# Antibody substitutions at a charged helix of methylaspartate mutase

An arginine stands out on the target, methylaspartate mutase from Actinomycetes. It carries a positive charge on a helix with several acidic side chains, just ahead of a short run of alanine and glycine. An antibody Fv directed at this surface was varied one substitution at a time, and each variant was compared with the baseline, the best design up to that point. All structures and effects on binding were computed, and none has been checked by experiment.

Target sequence: MKRLVLLSSVSSDAHTWNLVYLQLLIEELGHDVVNLGACVPDGLLVESALRHGPDLVVLSTVNGHGYGDGKRVITALRAQQALRNTPVVIGGKLGVAGPLEPERVDELRAAGFDAVFGTDAGAEELRRFIGDLVPTSAGGELVT

Starting antibody: VH: EVTLKESGPALVKPTQTLTLTCTFSGFSSSLFLSSVGWIRQPPGKALEWLANINFEDDKYYNPSLKNRLTISKDTSKNQVVLTMTNMDPVDTATYYCARDKHNYFGVWGQGTMVTVSS VL: DIQMTQSPSSLSASVGDRVTITCLASEDIDGLLAWYQQKPGKAPKLLIYAADILESGVPSRFSGSGSGTDYTLTISSLQPEDFATYYCQQYIRSPFTFGGGTKVEIK

Predicted complex (target, then binder):
Amino acid sequence: MKRLVLLSSVSSDAHTWNLVYLQLLIEELGHDVVNLGACVPDGLLVESALRHGPDLVVLSTVNGHGYGDGKRVITALRAQQALRNTPVVIGGKLGVAGPLEPERVDELRAAGFDAVFGTDAGAEELRRFIGDLVPTSAGGELVT
Amino acid sequence: EVTLKESGPALVKPTQTLTLTCTFSGFSSSLFLSSVGWIRQPPGKALEWLANINFEDDKYYNPSLKNRLTISKDTSKNQVVLTMTNMDPVDTATYYCARDKHNYFGVWGQGTMVTVSS
Amino acid sequence: DIQMTQSPSSLSASVGDRVTITCLASEDIDGLLAWYQQKPGKAPKLLIYAADILESGVPSRFSGSGSGTDYTLTISSLQPEDFATYYCQQYIRSPFTFGGGTKVEIK
Repeated sequence: MKRLVLLSSVSSDAHTWNLVYLQLLIEELGHDVVNLGACVPDGLLVESALRHGPDLVVLSTVNGHGYGDGKRVITALRAQQALRNTPVVIGGKLGVAGPLEPERVDELRAAGFDAVFGTDAGAEELRRFIGDLVPTSAGGELVT
Repeated sequence: EVTLKESGPALVKPTQTLTLTCTFSGFSSSLFLSSVGWIRQPPGKALEWLANINFEDDKYYNPSLKNRLTISKDTSKNQVVLTMTNMDPVDTATYYCARDKHNYFGVWGQGTMVTVSS
Repeated sequence: DIQMTQSPSSLSASVGDRVTITCLASEDIDGLLAWYQQKPGKAPKLLIYAADILESGVPSRFSGSGSGTDYTLTISSLQPEDFATYYCQQYIRSPFTFGGGTKVEIK
């Protein structure tokens, strides 16, 4: 089923989770992408998510401050009732010295992320996540 | 919309194992991303968190009860199961399952009263 | 483990009163706190998440505030349907502990 994915960065450098690469990967899976680009302020990200109503928000970070930046961004997104249930994931370089501690990953999930992906396996993890993603609330009929 | 319902025995003897099942109605992919928790409430007492299981099958247990609790899910049946061993009269409570996305609980089942009689 | 201390354990109030309930965490929980309302014989109902965000359909007389370890639920003008027990819960780290509850009674 074709989905709408909002793709954004919380940093100006996307070398590990390159936004162009991610857009191509998501489009290869058969989905539409709204790519906000690099250096997206939290307010613009929130406004864009509200306006477009995406099925998934994918955030990329490559500056090693993904824990702090991630917490700030997800807090702004989840403050919006309309975005409470929208899947939001983050990937890329989340820690300066390497992968985040498991406790900090758990704290990012508690703050509102549905998944947190590392640098090396992140593309395959994202592909799997998108493949397992099913449209919201099942009140509708199945059409075959 | 997803609804939750708890099922299991209303009466259990001391030392027996309690098995409770939480069944989801209104199947959707949002169940795939959900965390499911169990919370109990003894009569007239406060809520006590027991366990959570998330969509990645990570399991979290109340450490005061960890050796007694097992949580699992069967996504093909839309069920989450809690097993609690060595039941005691102090475990008499209403047991709730609840759905969260991020470890707080936005949707609750109606609860099921479990009495442990000596 | 993070202990959640609610105060008061009970209070009596009249319709129209402003009611304040506090919740104290033993550690910084970074605003990852939820408030629940429970009426007798019913399951708890989520009122507030992330310390200050109202759940959909919750009346605006309910508000949450606080940061760090200190959190407050306020009912600006108590209504007859608000007589209930209120619980806080932290969700930053397992175990996801609840407060002891605050019973709000008519008087």

Residues are numbered sequentially along each chain, not by an antibody numbering scheme.

## Light-chain E55Q

E55Q, in CDR-L2, was predicted to be strongly deleterious. Light-chain Glu55 had formed a salt bridge with target Arg84, and with glutamine there the antibody could not be placed reliably on the target. Glutamine has nearly the same shape but no charge, which suggests that the charge mattered in this pose.

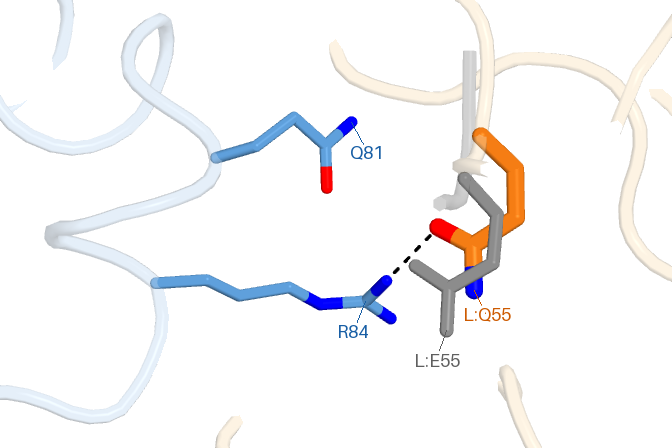
Light-chain E55Q near target Gln81 and Arg84, with the old side chain in gray, the new one in orange and target residues in blue. These views use one predicted model apiece and draw its polar contacts as dashes; the text follows the consensus of the predictions, so the two can differ.

## Heavy-chain G106A

The prediction for G106A, in CDR-H3, was deleterious. Heavy-chain Gly106 had no consistent contact with the target, and the variant's pose was uncertain, so contacts did not explain the result. The loop may have needed glycine's small size or backbone freedom.

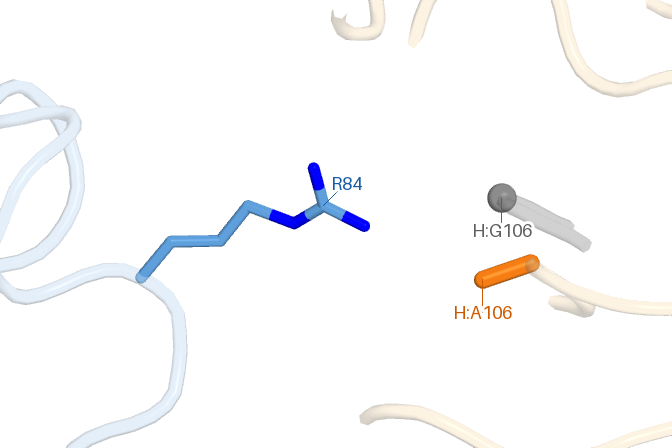
Heavy-chain G106A with target Arg84.

## Heavy-chain E56D

Shortening a CDR-H2 side chain with E56D was predicted to be strongly deleterious. Heavy-chain Glu56 had only grazed target Arg109 and Arg128, yet the aspartate variant gave no dependable complex. Both residues are acidic, so reach or geometry may have been at fault, though such faint contacts hardly accounted for the size of the effect.

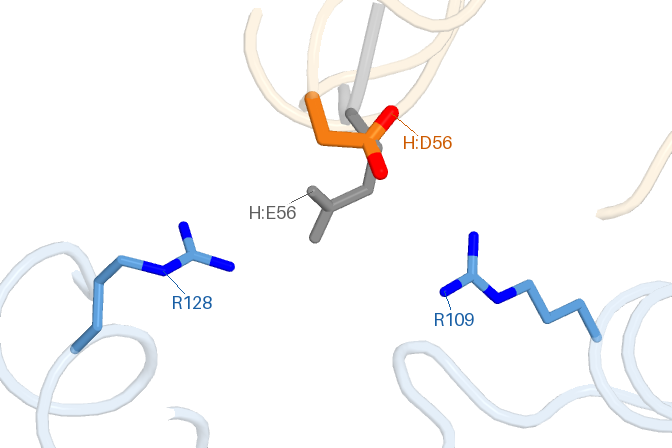
Heavy-chain E56D, overlaid on the earlier design's pose, with target Arg109 and Arg128.

## Light-chain R93Y

In CDR-L3, R93Y was predicted to be deleterious. Light-chain Arg93 had rested against target Glu103 and made salt bridges to both Glu103 and Glu107. The variant had no well-defined binding mode. A stiff, uncharged ring was plausibly a poorer partner for this acidic helix face.

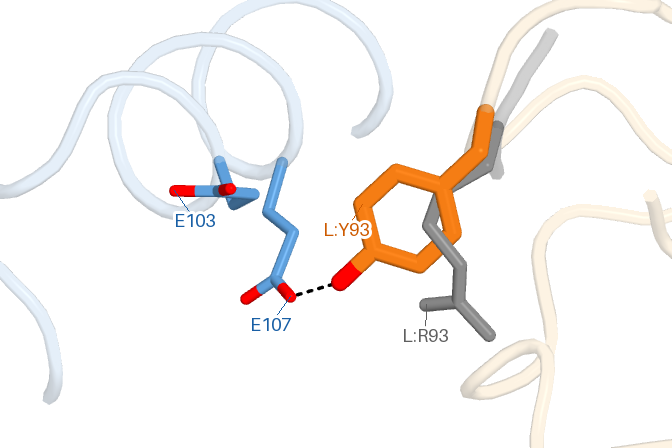
Light-chain R93Y beside target Glu103 and Glu107.

## Heavy-chain H102E

H102E, in CDR-H3, came out as strongly deleterious in the prediction. Heavy-chain His102 had nestled against target Ala110 and Gly112 and hydrogen-bonded to the Gly112 backbone. Glutamate left the pose unresolved, perhaps because it replaced a flat ring able to donate a hydrogen bond with a negative charge near backbone oxygens.

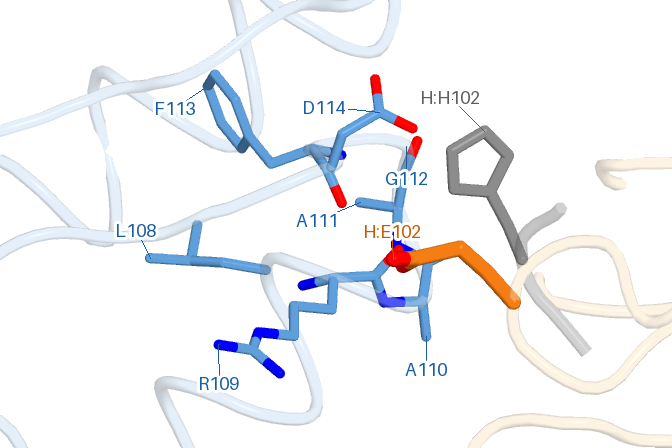
Heavy-chain H102E, overlaid on the earlier design's pose, with target residues Leu108 through Asp114.

## Light-chain R93G

Removing a side chain altogether with R93G was predicted to be strongly deleterious. Glycine could replace neither the packing of light-chain Arg93 nor its salt bridges to target Glu103 and Glu107, and no reliable pose emerged. Added flexibility in CDR-L3 may explain why it fared worse than tyrosine.

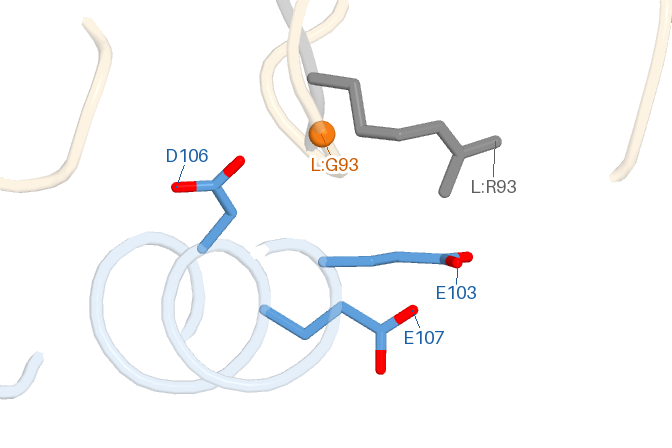
Light-chain R93G with target Glu103, Asp106 and Glu107.

## Light-chain Y49T

The framework substitution Y49T was predicted to be neutral. Light-chain Tyr49 had hydrogen-bonded to the backbone of target Arg78 and leaned on Arg84, whereas threonine made no lasting contact. The pose shifted, and heavy-chain Leu33 lost its packing against target Pro87. These contacts were apparently dispensable, but with nothing gained, the baseline kept tyrosine.

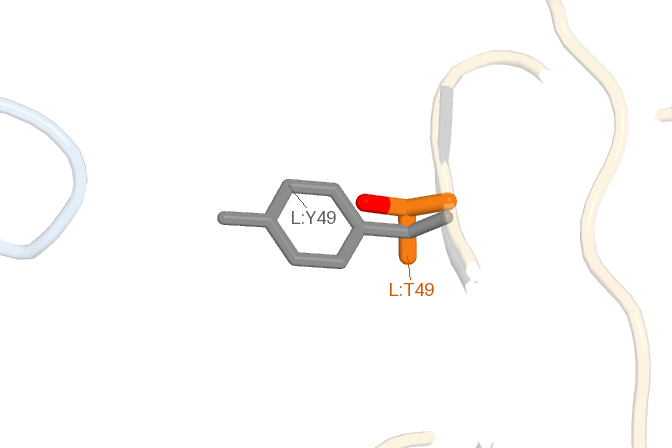
Light-chain Y49T, with the old antibody overlaid on the new pose and no target residue near enough to draw.

## Heavy-chain H102Y

A larger ring, introduced by H102Y, was predicted to be strongly deleterious. The fit of heavy-chain His102 against target Ala110 and Gly112 gave way to an uncertain pose. Aromatic character alone seemed insufficient, and tyrosine may have been too long to reproduce the hydrogen bond to the target backbone.

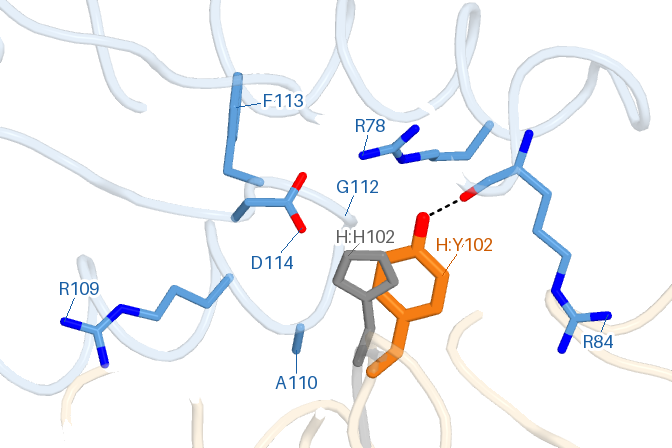
Heavy-chain H102Y among target residues including Ala110, Gly112 and Asp114.

## Heavy-chain H102L

H102L was also predicted to be strongly deleterious. Leucine is close to histidine in size, but its branched, nonpolar side chain cannot hydrogen-bond to target Gly112, and the variant found no convincing placement. Together with glutamate and tyrosine, it suggested that this spot required both a particular shape and polarity.

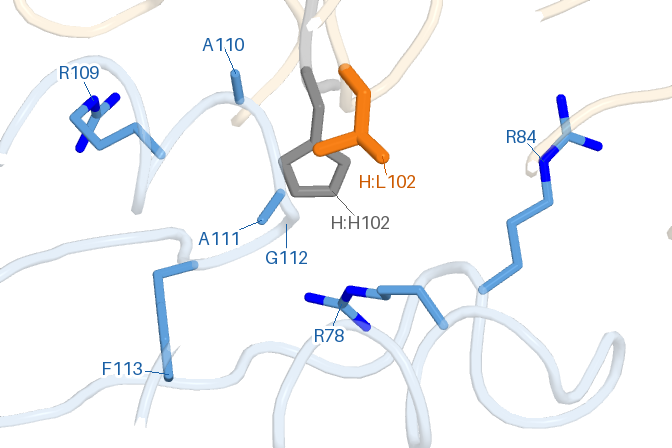
Heavy-chain H102L with target residues including Ala110, Ala111 and Gly112.

## Heavy-chain S34I

S34I, in CDR-H1, was predicted to be beneficial, and this variant became the baseline. Neither serine nor isoleucine touched the target consistently. However, the pose shifted, and heavy-chain Leu31 gained packing against target Arg3 and Leu133. The benefit may therefore have been indirect, with the bulkier hydrophobic side chain changing how the loop sat.

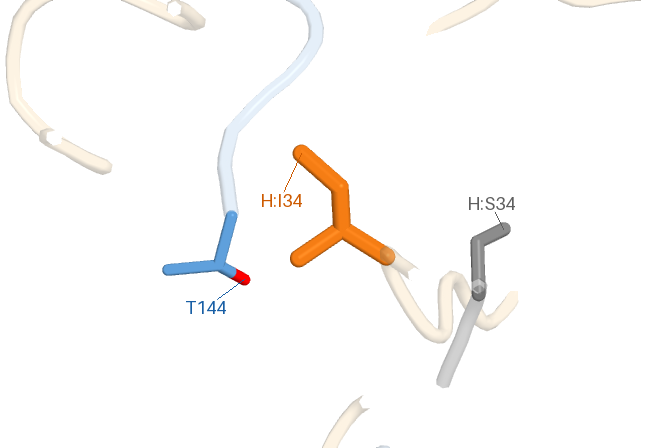
Heavy-chain S34I with target Thr144.

## Heavy-chain H102R

On the S34I baseline, H102R was predicted to be strongly deleterious. Heavy-chain His102 now had a hydrogen bond to target Asp114 as well as its contacts with Ala110 and Gly112. Arginine might seem a natural partner for an aspartate, but it yielded no trustworthy pose. Its long side chain probably could not fit so close to the target backbone.

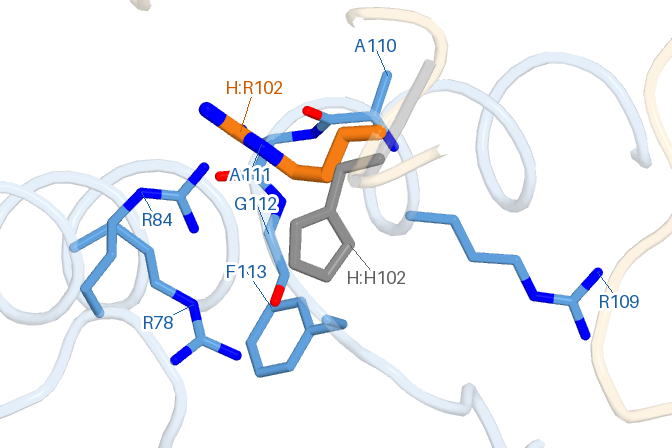
Heavy-chain H102R, overlaid on the earlier design's pose, with target Arg78, Arg84 and Arg109 through Phe113.

## Light-chain Y49H

The predicted effect of Y49H was strongly deleterious. In this baseline, light-chain Tyr49 hydrogen-bonded to target Arg84 as well as the Arg78 backbone, and still lay against Arg84. With histidine the complex was poorly defined. Because threonine had been tolerated, losing tyrosine was an incomplete explanation. Histidine may have suited these arginines badly, or the position may have mattered more after S34I.

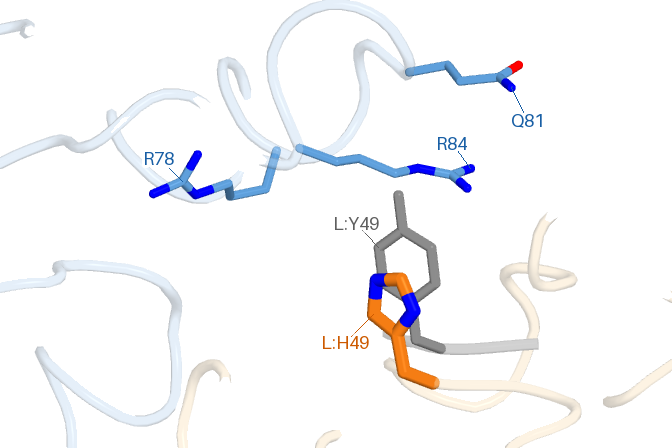
Light-chain Y49H with target Arg78, Gln81 and Arg84.

## Heavy-chain E56I

E56I was predicted to be deleterious. Heavy-chain Glu56 by now formed a salt bridge with target Arg109, which isoleucine exchanged for packing against target Phe117 and Phe129. As the pose moved, heavy-chain Phe55 met target Asp114 and Ala115, and heavy-chain Tyr60 met target Arg109. Meanwhile, heavy-chain Leu31 left target Arg3 and Leu133, and heavy-chain Leu33 left target Asp114. The new packing apparently did not repay the lost salt bridge and CDR-H1 contacts.

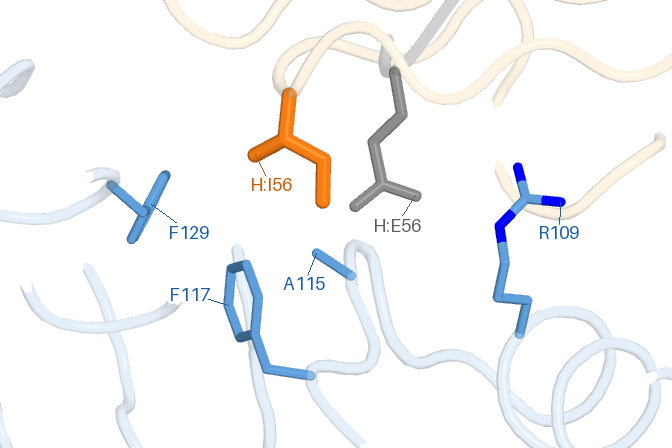
Heavy-chain E56I with target Arg109, Ala115, Phe117 and Phe129.

## Heavy-chain Y60R

Y60R, in CDR-H2, was predicted to be beneficial and joined S34I in the baseline. Heavy-chain Tyr60 had merely brushed target Asp106, while arginine formed a salt bridge with it. The new charge also sat close to target Arg109, and a shift in pose cost heavy-chain Leu31 its contacts with target Arg3 and Leu133. Pairing with the aspartate seemed to outweigh both drawbacks.

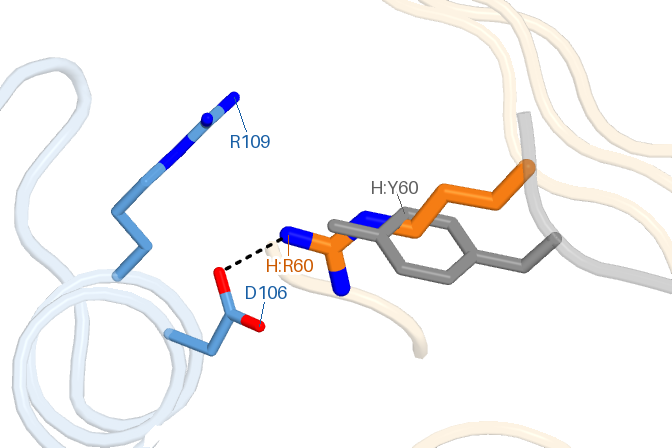
Heavy-chain Y60R with target Asp106 and Arg109.

## Heavy-chain N54Y

N54Y, also in CDR-H2, was predicted to be strongly beneficial and was carried forward with S34I/Y60R. Heavy-chain Asn54 had scarcely reached target Arg109, but tyrosine packed against it. An aromatic ring offers arginine a broad surface and can attract its positive charge, which may have contributed.

The antibody also moved. Heavy-chain Leu31, Phe55 and Glu56 gained packing against target Leu56, Val143 and Ala115, respectively. Heavy-chain Leu33 came away from target Pro87, light-chain Tyr49 stopped packing against target Arg84, and the salt bridge between light-chain Asp30 and target Lys71 broke. Some of the gain may have come from this wider rearrangement.

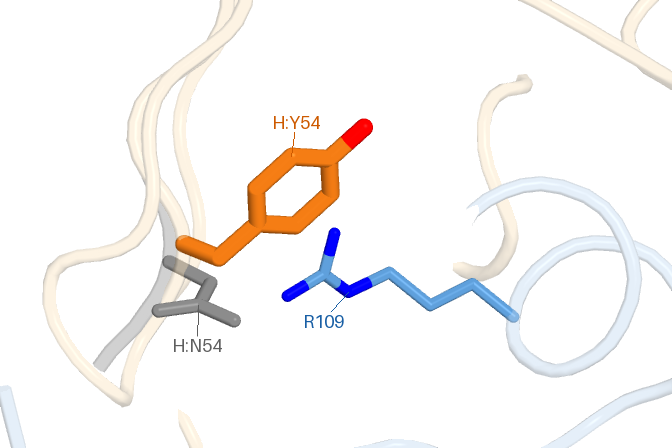
Heavy-chain N54Y with target Arg109, the old antibody overlaid on the new pose.

## Heavy-chain E56Y

For E56Y, the prediction was deleterious. Heavy-chain Glu56 had been salt-bridged to target Arg109, lying along Ala115, Val116 and Phe117 and hydrogen-bonding to the Val116 backbone. Tyrosine instead contacted target Phe117, Glu125 and Arg128 in an altered pose.

Heavy-chain Ser30 and Leu33 picked up target Asp132, and heavy-chain Phe32 picked up target Arg128. In exchange, heavy-chain Leu31, Leu33 and Phe55 lost target Leu56, Asp114 and Val143, respectively. With aspartate and isoleucine also disfavored, the position appeared to need both the charge and the length of glutamate.

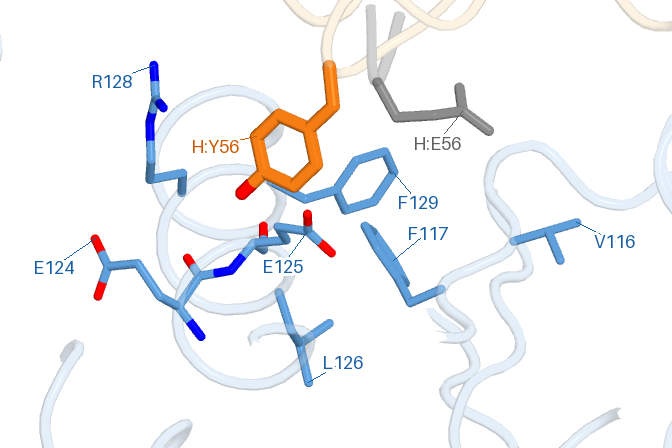
Heavy-chain E56Y with target residues including Phe117, Glu125 and Arg128.

## Light-chain R93N

R93N was predicted to be neutral, and the baseline retained arginine. Light-chain Arg93 had lain against target Glu103 and Glu107, with a salt bridge to the latter. Asparagine instead hydrogen-bonded to the backbone of target Glu103, while heavy-chain His102 lost its packing against target Asp114. Positive charge thus seemed optional here, at least on this baseline. Tyrosine and glycine had been tried on the starting design, so the comparison with them was indirect.

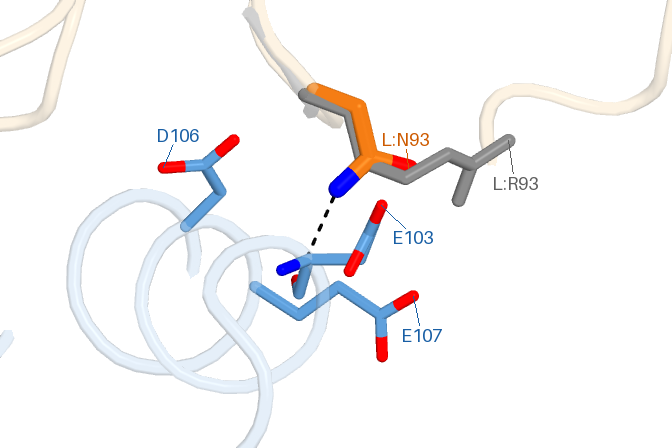
Light-chain R93N with target Glu103, Asp106 and Glu107.

## Heavy-chain S34I/N54Y/Y60R

The best design overall carried heavy-chain S34I/N54Y/Y60R and an unchanged light chain. Together, these substitutions were predicted to be strongly beneficial relative to the start.

Final antibody: VH: EVTLKESGPALVKPTQTLTLTCTFSGFSSSLFLISVGWIRQPPGKALEWLANIYFEDDKRYNPSLKNRLTISKDTSKNQVVLTMTNMDPVDTATYYCARDKHNYFGVWGQGTMVTVSS VL: DIQMTQSPSSLSASVGDRVTITCLASEDIDGLLAWYQQKPGKAPKLLIYAADILESGVPSRFSGSGSGTDYTLTISSLQPEDFATYYCQQYIRSPFTFGGGTKVEIK

In its confidently modeled interface, heavy-chain Tyr54, Glu56 and Asp58 gathered around target Arg109. The target's C-terminal tail lay along the heavy chain, where heavy-chain Ile34 now touched target Leu142 and Thr144 and shared a backbone hydrogen bond with target Val143.

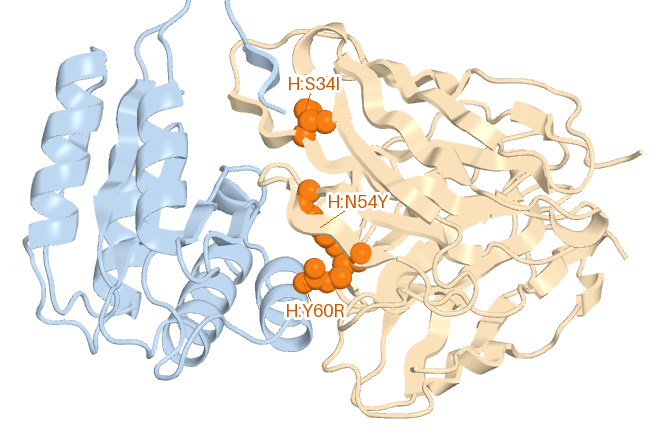
The whole final complex, with the target in pale blue, the antibody in pale orange and the side chains of heavy-chain S34I/N54Y/Y60R as orange spheres.

## What this target wants from a binder

The predictions favored a CDR-H2 matched to the target's charged helix. That meant an aromatic ring at heavy-chain position 54 against target Arg109, a glutamate at heavy-chain position 56 to pair with the same arginine, and a positive side chain at heavy-chain position 60 for target Asp106. They also favored a compact, hydrogen-bonding histidine at heavy-chain position 102 beside target Gly112, and hydrophobic isoleucine over serine at heavy-chain position 34.

On the light chain, Glu55 was preferred to glutamine in the starting pose, although its salt bridge was not among the final contacts. Light-chain position 93 accepted arginine or asparagine, both able to make polar contacts with the acidic helix. Light-chain position 49 tolerated threonine on one baseline but not histidine on another.

The predictions argued most consistently against replacing heavy-chain His102 and against shortening heavy-chain Glu56 or trading its charge for packing. They also disfavored alanine at heavy-chain position 106 and glycine or tyrosine at light-chain position 93.